Minibinder variants against a DUF2203 domain-containing protein from Aquificota

Target sequence: MKYFSLHEANSILPQIKLLVDEIKDKRDKLYNVIESYEEEIENQNDELEIMYLKTEITMMNDEINELIDIIESFGAYVKGLDPFLVDFPSEYNGEQIYLCWQEGEEQIEYWHKASEGFAGRKHISLLSEQTGKDKNRLTP

Starting binder sequence: MKRSPAGERFRATAEAVLVAAFQIKFEAWDRAIAEAPSDEELERREEAIKGLWSVAFSRLLDRLEAELRRERRRR

The predicted pose of the binder on its target:
């Protein structure tokens, strides 16, 4: 398991954001295809068209999963899709924590204990009581 | 059109299918992290958990289809 400093996680965050944007775009298109699939079953009920649409839905879902795998290949973990939540494994005072990014946040400003999840989010200023003045390099 | 059951992981909409399938994968992965005795064992479980997402999505989509066909027959 890779452990991130705050600086390191923020340095890859632009790439994470681009991948999240791509997933969101594919998700919106997937929703449109599923809507067409529902309408086809309800109205025309053409078995060949239903099969075609179902194949397309399956392929698009696989593409979304592949993009999530790319995000996770950086060593981060996607914890939610609506809104997107991305956790970066880190360490504070010898204990494992997660640096936590929610879709829409400009940079990583929150963390939580591994046992607490998003509900236990705390601002990174609590970390800075011991380390925060020199956070512009690779160490928190 | 189709009505969502009250199920927390499954809905009649496209969003519900995708989110429920992800939630199933996420819960399996979260448990594997907590329970795996080593990073090596966690890596071995990773492929099975990735496959779980595809299986869960397919099953939820089949359930959506079955509900839609049932609703159509009732008209």
């Amino acid at each position: 398991m890779k452990y991130f400093s705050l600086h390191e996680a923020n340095s890859i965050l632009p790439q994470i954001k681009l991948l999240v944007d791509e997933i969101k775009d594919k998700r919106d298109k997937l929703y449109n295809v599923i809507e067409s699939y529902e309408e086809e079953i309800e109205n025309q009920n053409d078995e060949l068209e239903i099969m075609y649409l179902k194949t397309e839905i399956t392929m698009m879902n696989d593409e979304i999963n592949e993009l999530i795998d790319i995000i996770e290949s950086f060593g981060a973990y996607v914890k939610g899709l609506d809104p997107f939540l991305v956790d970066f494994p880190s360490e504070y005072n010898g204990e494992q924590i997660y640096l936590c990014w929610q879709e829409g946040e400009e940079q990583i400003e929150y963390w939580h204990k591994a046992s607490e999840g998003f509900a236990g989010r705390k601002h990174i200023s609590l970390l800075s009581e011991q380390t925060g003045k020199d956070k512009n390099r690779l160490t928190p | 059109m189709k009505r969502s059951p009250a199920g927390e992981r499954f809905r009649a909409t496209a969003e519900a299918v995708l989110v429920a399938a992800f939630q199933i994968k996420f819960e399996a992965w979260d448990r594997a992290i907590a329970e795996a005795p080593s990073d090596e064992e966690l890596e071995r479980r990773e492929e099975a958990i990735k496959g779980l997402w595809s299986v869960a999505f397919s099953r939820l989509l089949d359930r959506l289809e079955a509900e839609l066909r049932r609703e159509r027959r009732r008209r």

The site on the target, a DUF2203 domain-containing protein from Aquificota, was a long helical face running from R27 to E72, together with the neighboring segment Y77 to D82. The 75-residue binder lay across it with two helices. Helix 1 reached from target Y31 and I34 to the strand around K79, while helix 2 ran past target N65, I57 and Y37 toward E42 and E47. All structures and binding outcomes here were computed rather than measured. Mutations always refer to the binder.

The first design combined W53L and F57N in helix 2. W53 had rested against target N61, I64 and N65, and F57 against target I57 and N61. Predicted binding was far worse than that of the starting design, and no reliable binding arrangement emerged. Removing two neighboring aromatic rings probably emptied the middle of the interface, though the pairing hid each mutation's share.

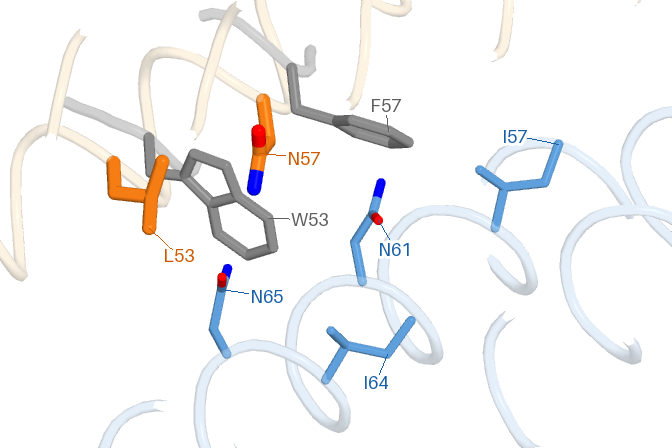
W53L and F57N near target I57, N61, I64 and N65, with old side chains in gray, new ones in orange and target residues in blue. Throughout, dashed lines are the polar contacts of just the one model drawn; only those that persist from model to model count as bonds in the text.

D62T and L68V came next, also in helix 2. Binder D62 had formed a salt bridge with target K54, and L68 had contacted target E38 and I41. The pair was predicted to weaken binding. T62 only grazed the lysine, and V68 sat against target I41 and E42. The lost charge pair, the shorter hydrophobic side chain or both could have been responsible.

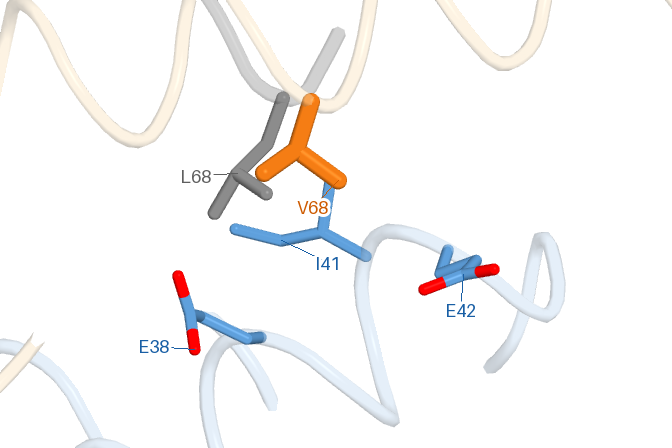
L68V beside target E38, I41 and E42.

E65Y replaced a helix 2 glutamate that hydrogen-bonded to target Y37, lay against Y37 and I41, and paired with target K54. It was a predicted loss for binding. The tyrosine touched target I41 and I50 but made neither polar interaction, and binder A14 lost contact with target Y31. Ring packing apparently could not substitute for a well-placed carboxylate.

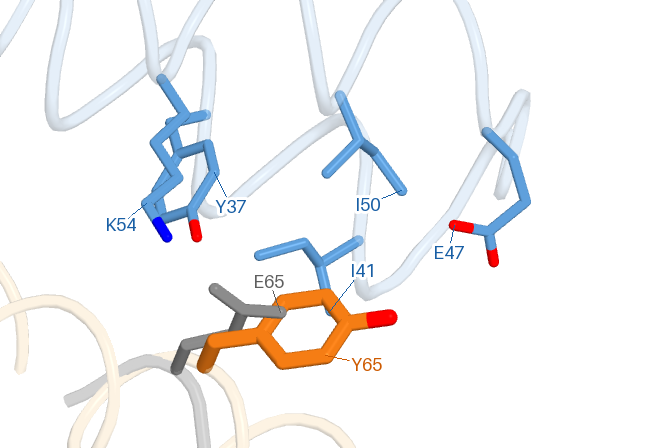
E65Y among target Y37, I41, E47, I50 and K54.

F26Y added a hydroxyl to a helix 1 ring that leaned on target K79. The modelled grip on the target neither tightened nor loosened, and the starting design was kept. Y26 met the same lysine, so the hydroxyl seemed to add nothing useful.

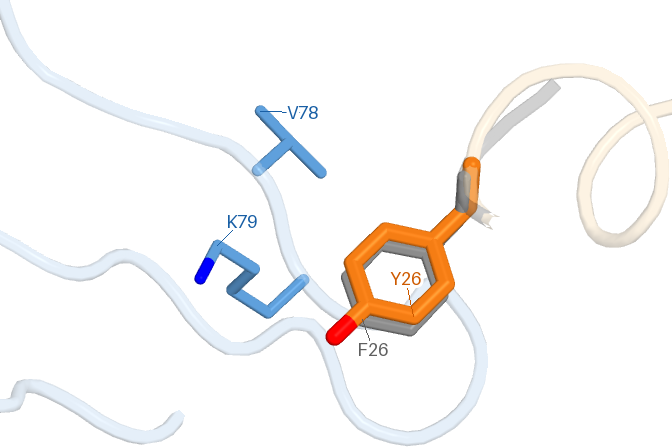
F26Y next to target V78 and K79.

R69D reversed the charge of a helix 2 residue that formed a salt bridge with target E47. Computed binding was far worse than that of the starting design. The aspartate only brushed target I41; elsewhere, binder R3 gained contact with target E35 and binder A14 lost target Y31. A short acid probably cost the attraction to target E47 and introduced repulsion in an already acidic region.

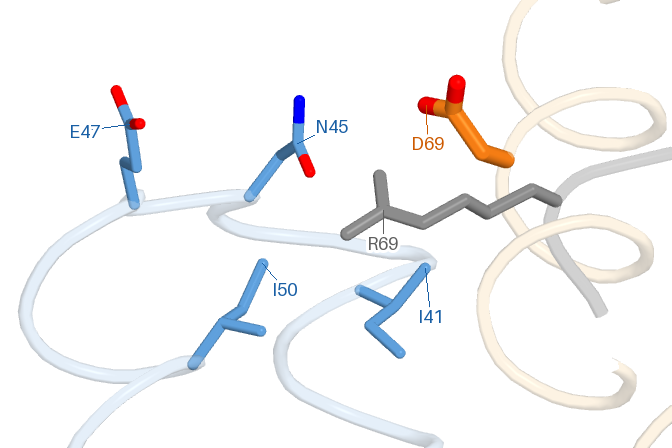
R69D with target I41, N45, E47 and I50.

F22K and D62P changed both helices. F22 had covered target V78, K79, G80 and L81, and binder D62 had paired with target K54. Together the mutations were predicted to weaken binding greatly, and the binder could not be placed with confidence. Either was a plausible cause: lysine put a charge on a largely nonpolar patch, while proline removed a salt bridge and, lacking a backbone NH, tends to disrupt helices.

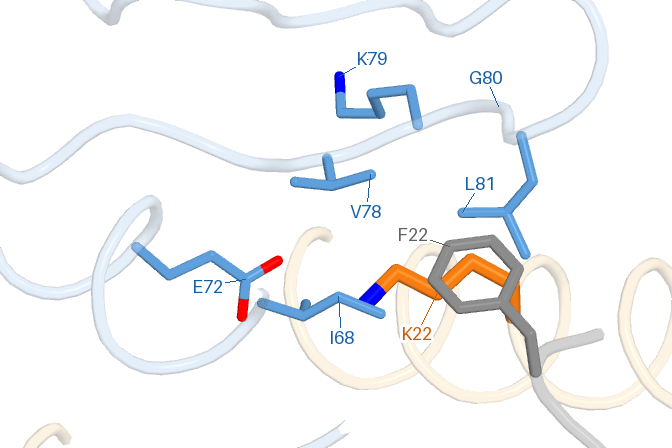
F22K with target I68, E72, V78, K79, G80 and L81.

W29Q put a smaller, polar side chain in place of a helix 1 tryptophan that lay against target Y77. It was a predicted gain for binding and was carried forward. Q29 still touched that tyrosine, which now also hydrogen-bonded to binder E46. Binder K50 gained a backbone hydrogen bond with target N65, W53 traded target N61 for L81, and binder K25 lost its salt bridge to target D69. Removing the bulky ring may have let this end of the binder settle more favorably.

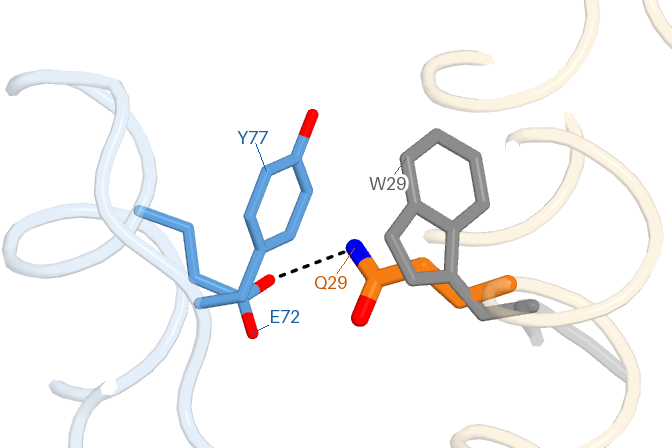
W29Q near target E72 and Y77.

On that background, L64K and R75K altered a helix 2 leucine that scarcely reached target E38 and the terminal arginine, which hydrogen-bonded to the backbone of target E42. The predicted grip stayed about the same, and neither mutation was kept. K64 remained marginal, while K75 formed a salt bridge with target E42. One peripheral polar contact seemed to have replaced another.

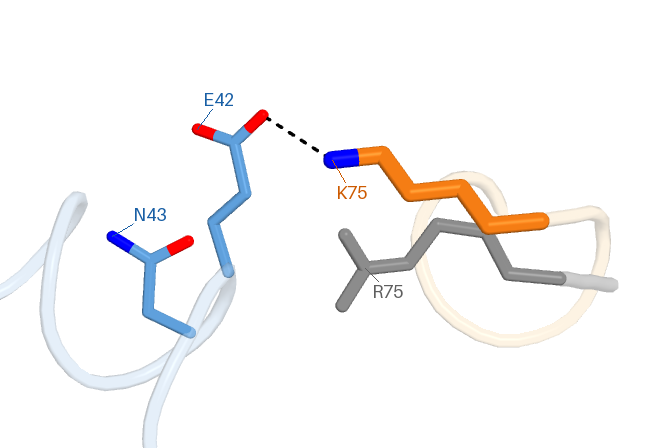
R75K beside target E42 and N43.

K25R was paired with L61H. In helix 1, K25 had formed a salt bridge with target E72; in helix 2, L61 had nestled among target Y37, K54 and I57. Predicted binding fell far below that of the best design so far. R25 paired with both target D69 and E72, but H61 lost target K54, and binder F22 moved off target V78, K79 and G80 toward I68. A polar ring in the leucine's place, the displaced F22 or both may have outweighed the added salt bridge.

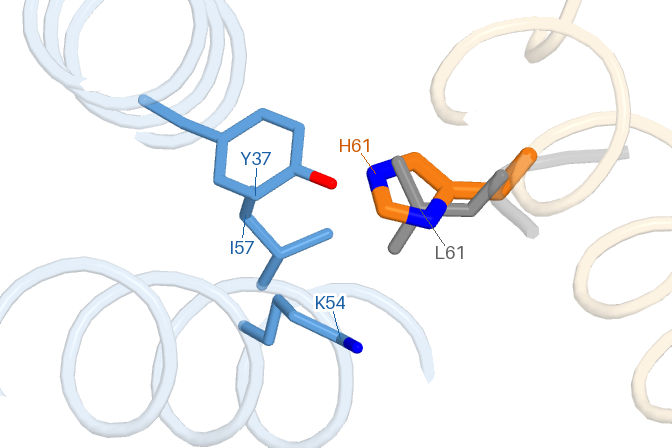
L61H among target Y37, K54 and I57.

I33Y and R75L affected opposite ends of the interface. I33 in helix 1 had touched target M1 and Y77, and R75 had bonded to the backbone of target E42. The combination was predicted to weaken binding. Y33 kept only target Y77, L75 found no stable partner, and binder Q29 and E46 both lost their contacts with Y77. The larger ring may have crowded its neighbors away, although R75L could also have contributed.

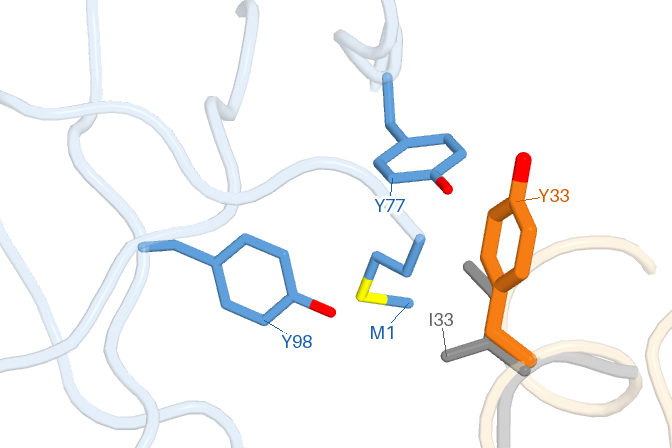
I33Y near target M1, Y77 and Y98.

I33L alone changed the branching of that same isoleucine beside target M1 and Y77. It was computed to be binding-neutral and was not retained. L33 touched only Y77, and binder R75 lost its hydrogen bond to the target E42 backbone. Neither that bond nor the M1 contact therefore appeared essential.

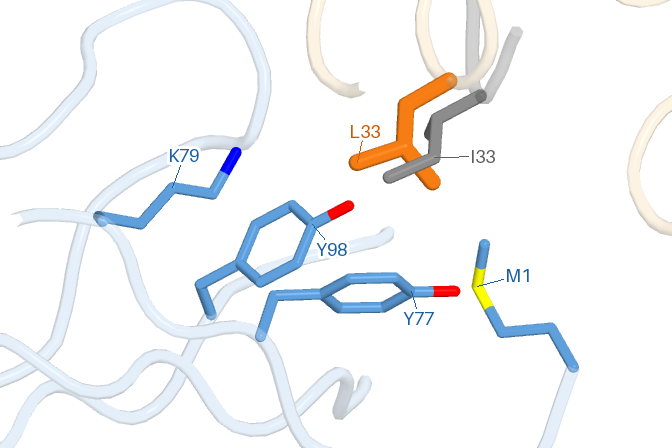
I33L near target M1, Y77, K79 and Y98.

E15T and E65R removed two binder acids. E15 in helix 1 had only skimmed target Y31, whereas E65 had engaged target Y37, I41 and K54. The modelled grip loosened sharply. T15 remained marginal, and R65 kept only target I41. Binder F22 shifted from the target strand to I64 and I68, and binder K25 gained a hydrogen bond to target N65. Given the E65Y result, losing the carboxylate was a likely cause, perhaps compounded by a positive charge near target K54, but E15T was not tested separately.

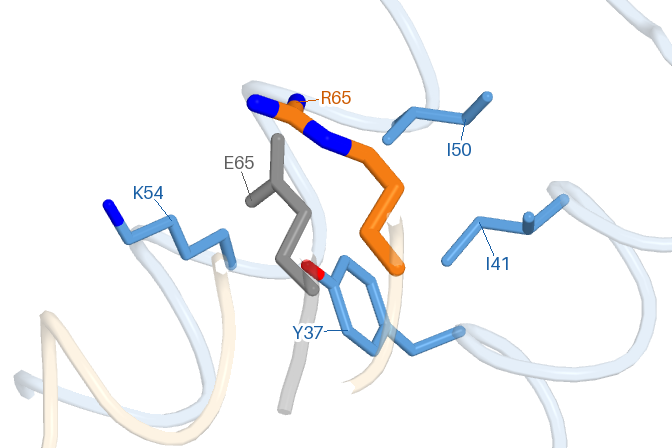
E65R among target Y37, I41, I50 and K54.

L61K placed a charge where leucine had fitted against target Y37, K54 and I57. Binding was predicted to be far worse than that of the best design so far, and no trustworthy complex resulted. Partly burying an amine beside a target lysine was probably costly. Like the design containing L61H, this suggested a need for a nonpolar side chain here.

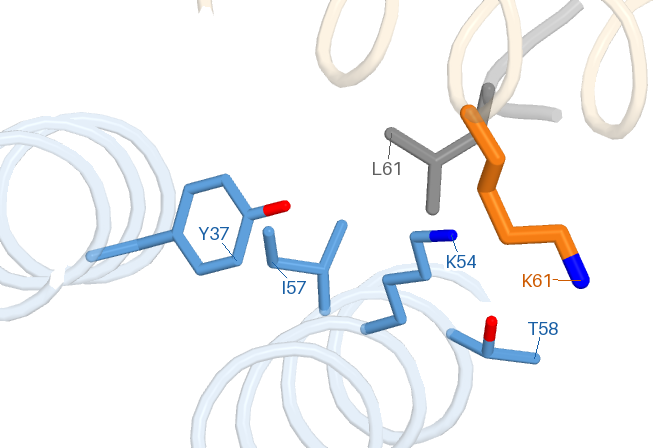
L61K with target Y37, K54, I57 and T58.

W53F trimmed the helix 2 aromatic that now contacted target I64, N65, I68 and L81. It was predicted to strengthen binding greatly, and it joined W29Q in the best design so far. F53 lay against target N61, I64, N65 and I68, while binder R11 gained contact with target E35 and binder F22 with target I68. The smaller ring probably fitted the target helix better while preserving a flat hydrophobic surface. The earlier leucine had come with F57N, so whether position 53 had to be aromatic remained open.

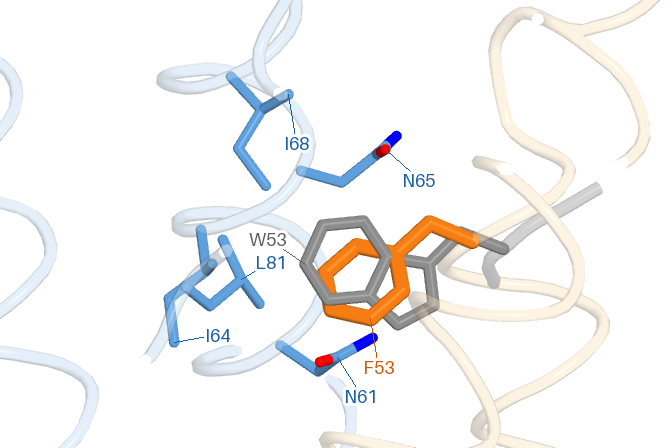
W53F among target N61, I64, N65, I68 and L81.

Q29Y returned an aromatic ring to the position where glutamine touched target Y77. It was a large predicted loss for binding. Y29 still met that residue, but the binder shifted as a whole. Its F10 left target E38, E39 and E42 for I34, its L18 reached target L81, and its K25 paired with target D69. With tryptophan and tyrosine each ranking below glutamine, a large ring here seemed to interfere with how the rest of the binder sat.

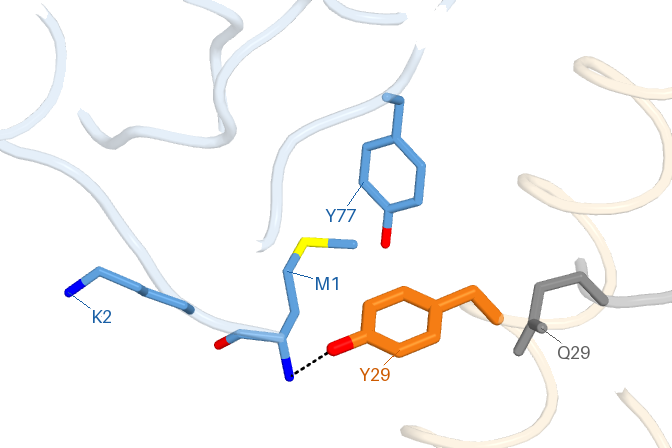
Q29Y near target M1, K2 and Y77, with the old binder laid onto the new pose.

F57K replaced the helix 2 ring resting on target I34, I57 and N61. The computed grip loosened greatly, leaving no dependable bound arrangement. A flexible, charged side chain probably could not cover the target isoleucines as phenylalanine had, which was consistent with the design containing F57N.

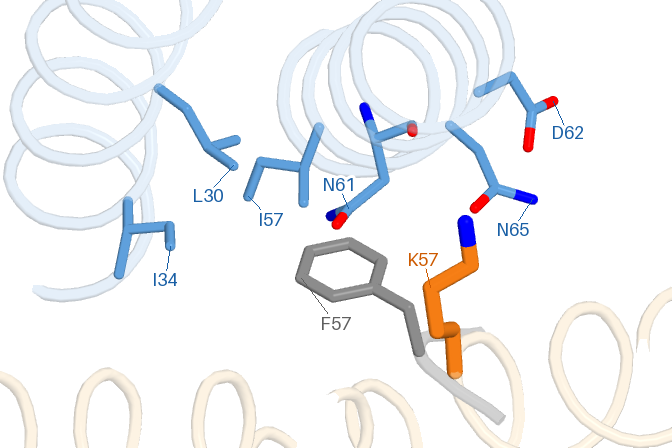
F57K with target L30, I34, I57, N61, D62 and N65.

F10R and F26E exchanged two helix 1 phenylalanines for charged residues. F10 had lain over target E35, E38, E39 and E42, and F26 against target K79. Predicted binding was better than that of the best design so far, and both were kept. R10 stayed against target E35, E38 and E39 and formed a salt bridge with E42, while E26 kept the contact with target K79 and added a salt bridge to it. Binder R11 gained a hydrogen bond to target N32 and binder L68 reached target E42, though R75 lost its packing and salt bridge there. Both mutations matched the local charge, a likely reason for the gain, but neither was isolated.

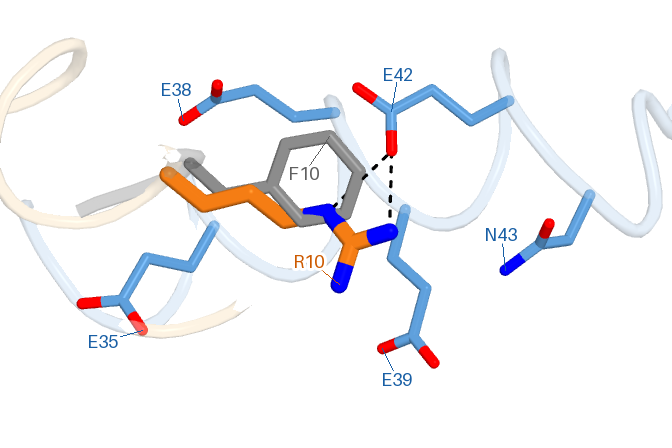
F10R beside target E35, E38, E39, E42 and N43.

The best design overall carried F10R, F26E, W29Q and W53F, and was predicted to bind far better than the start, in a confidently modelled complex.

Final binder sequence: MKRSPAGERRRATAEAVLVAAFQIKEEAQDRAIAEAPSDEELERREEAIKGLFSVAFSRLLDRLEAELRRERRRR

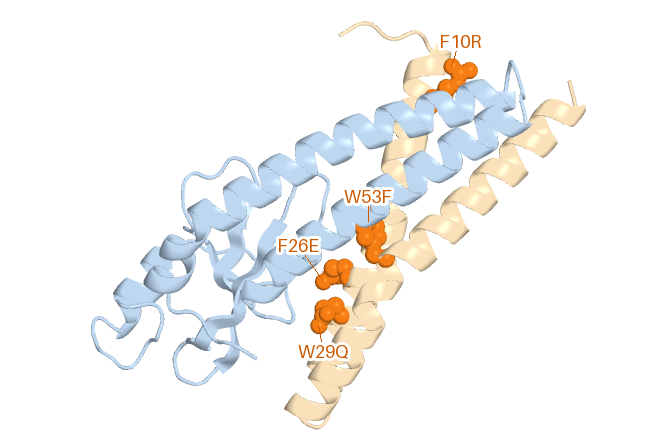
The whole final complex, with the target in pale blue, the binder in pale orange and side chains that differ from the start as orange spheres.

For this target, the predictions favored a hydrophobic center of well-sized side chains: binder F22 on the target V78 to L81 segment, F53 against target N61, N65 and I68, F57 over target I34 and I57, and L61 beside target Y37. Phenylalanine was preferred to tryptophan at binder position 53, and glutamine to a large aromatic at 29, while isoleucine and leucine served about equally at 33.

Around that center, they favored complementary charges. Binder E65 paired with target K54 and hydrogen-bonded to Y37, and binder R69 paired with target E47. With support only from combined mutations, they also favored arginine at binder position 10 facing the acidic patch, glutamate at 26 facing target K79, and aspartate at 62 facing target K54. Binder positions 64 and 75 tolerated lysine. The changes to avoid were lysine at 57 or 61, loss of the acid at 65, an acid at 69 and a bulky ring at 29, and probably also other polar residues in the center, a charge at 22, tyrosine at 33 and proline within helix 2.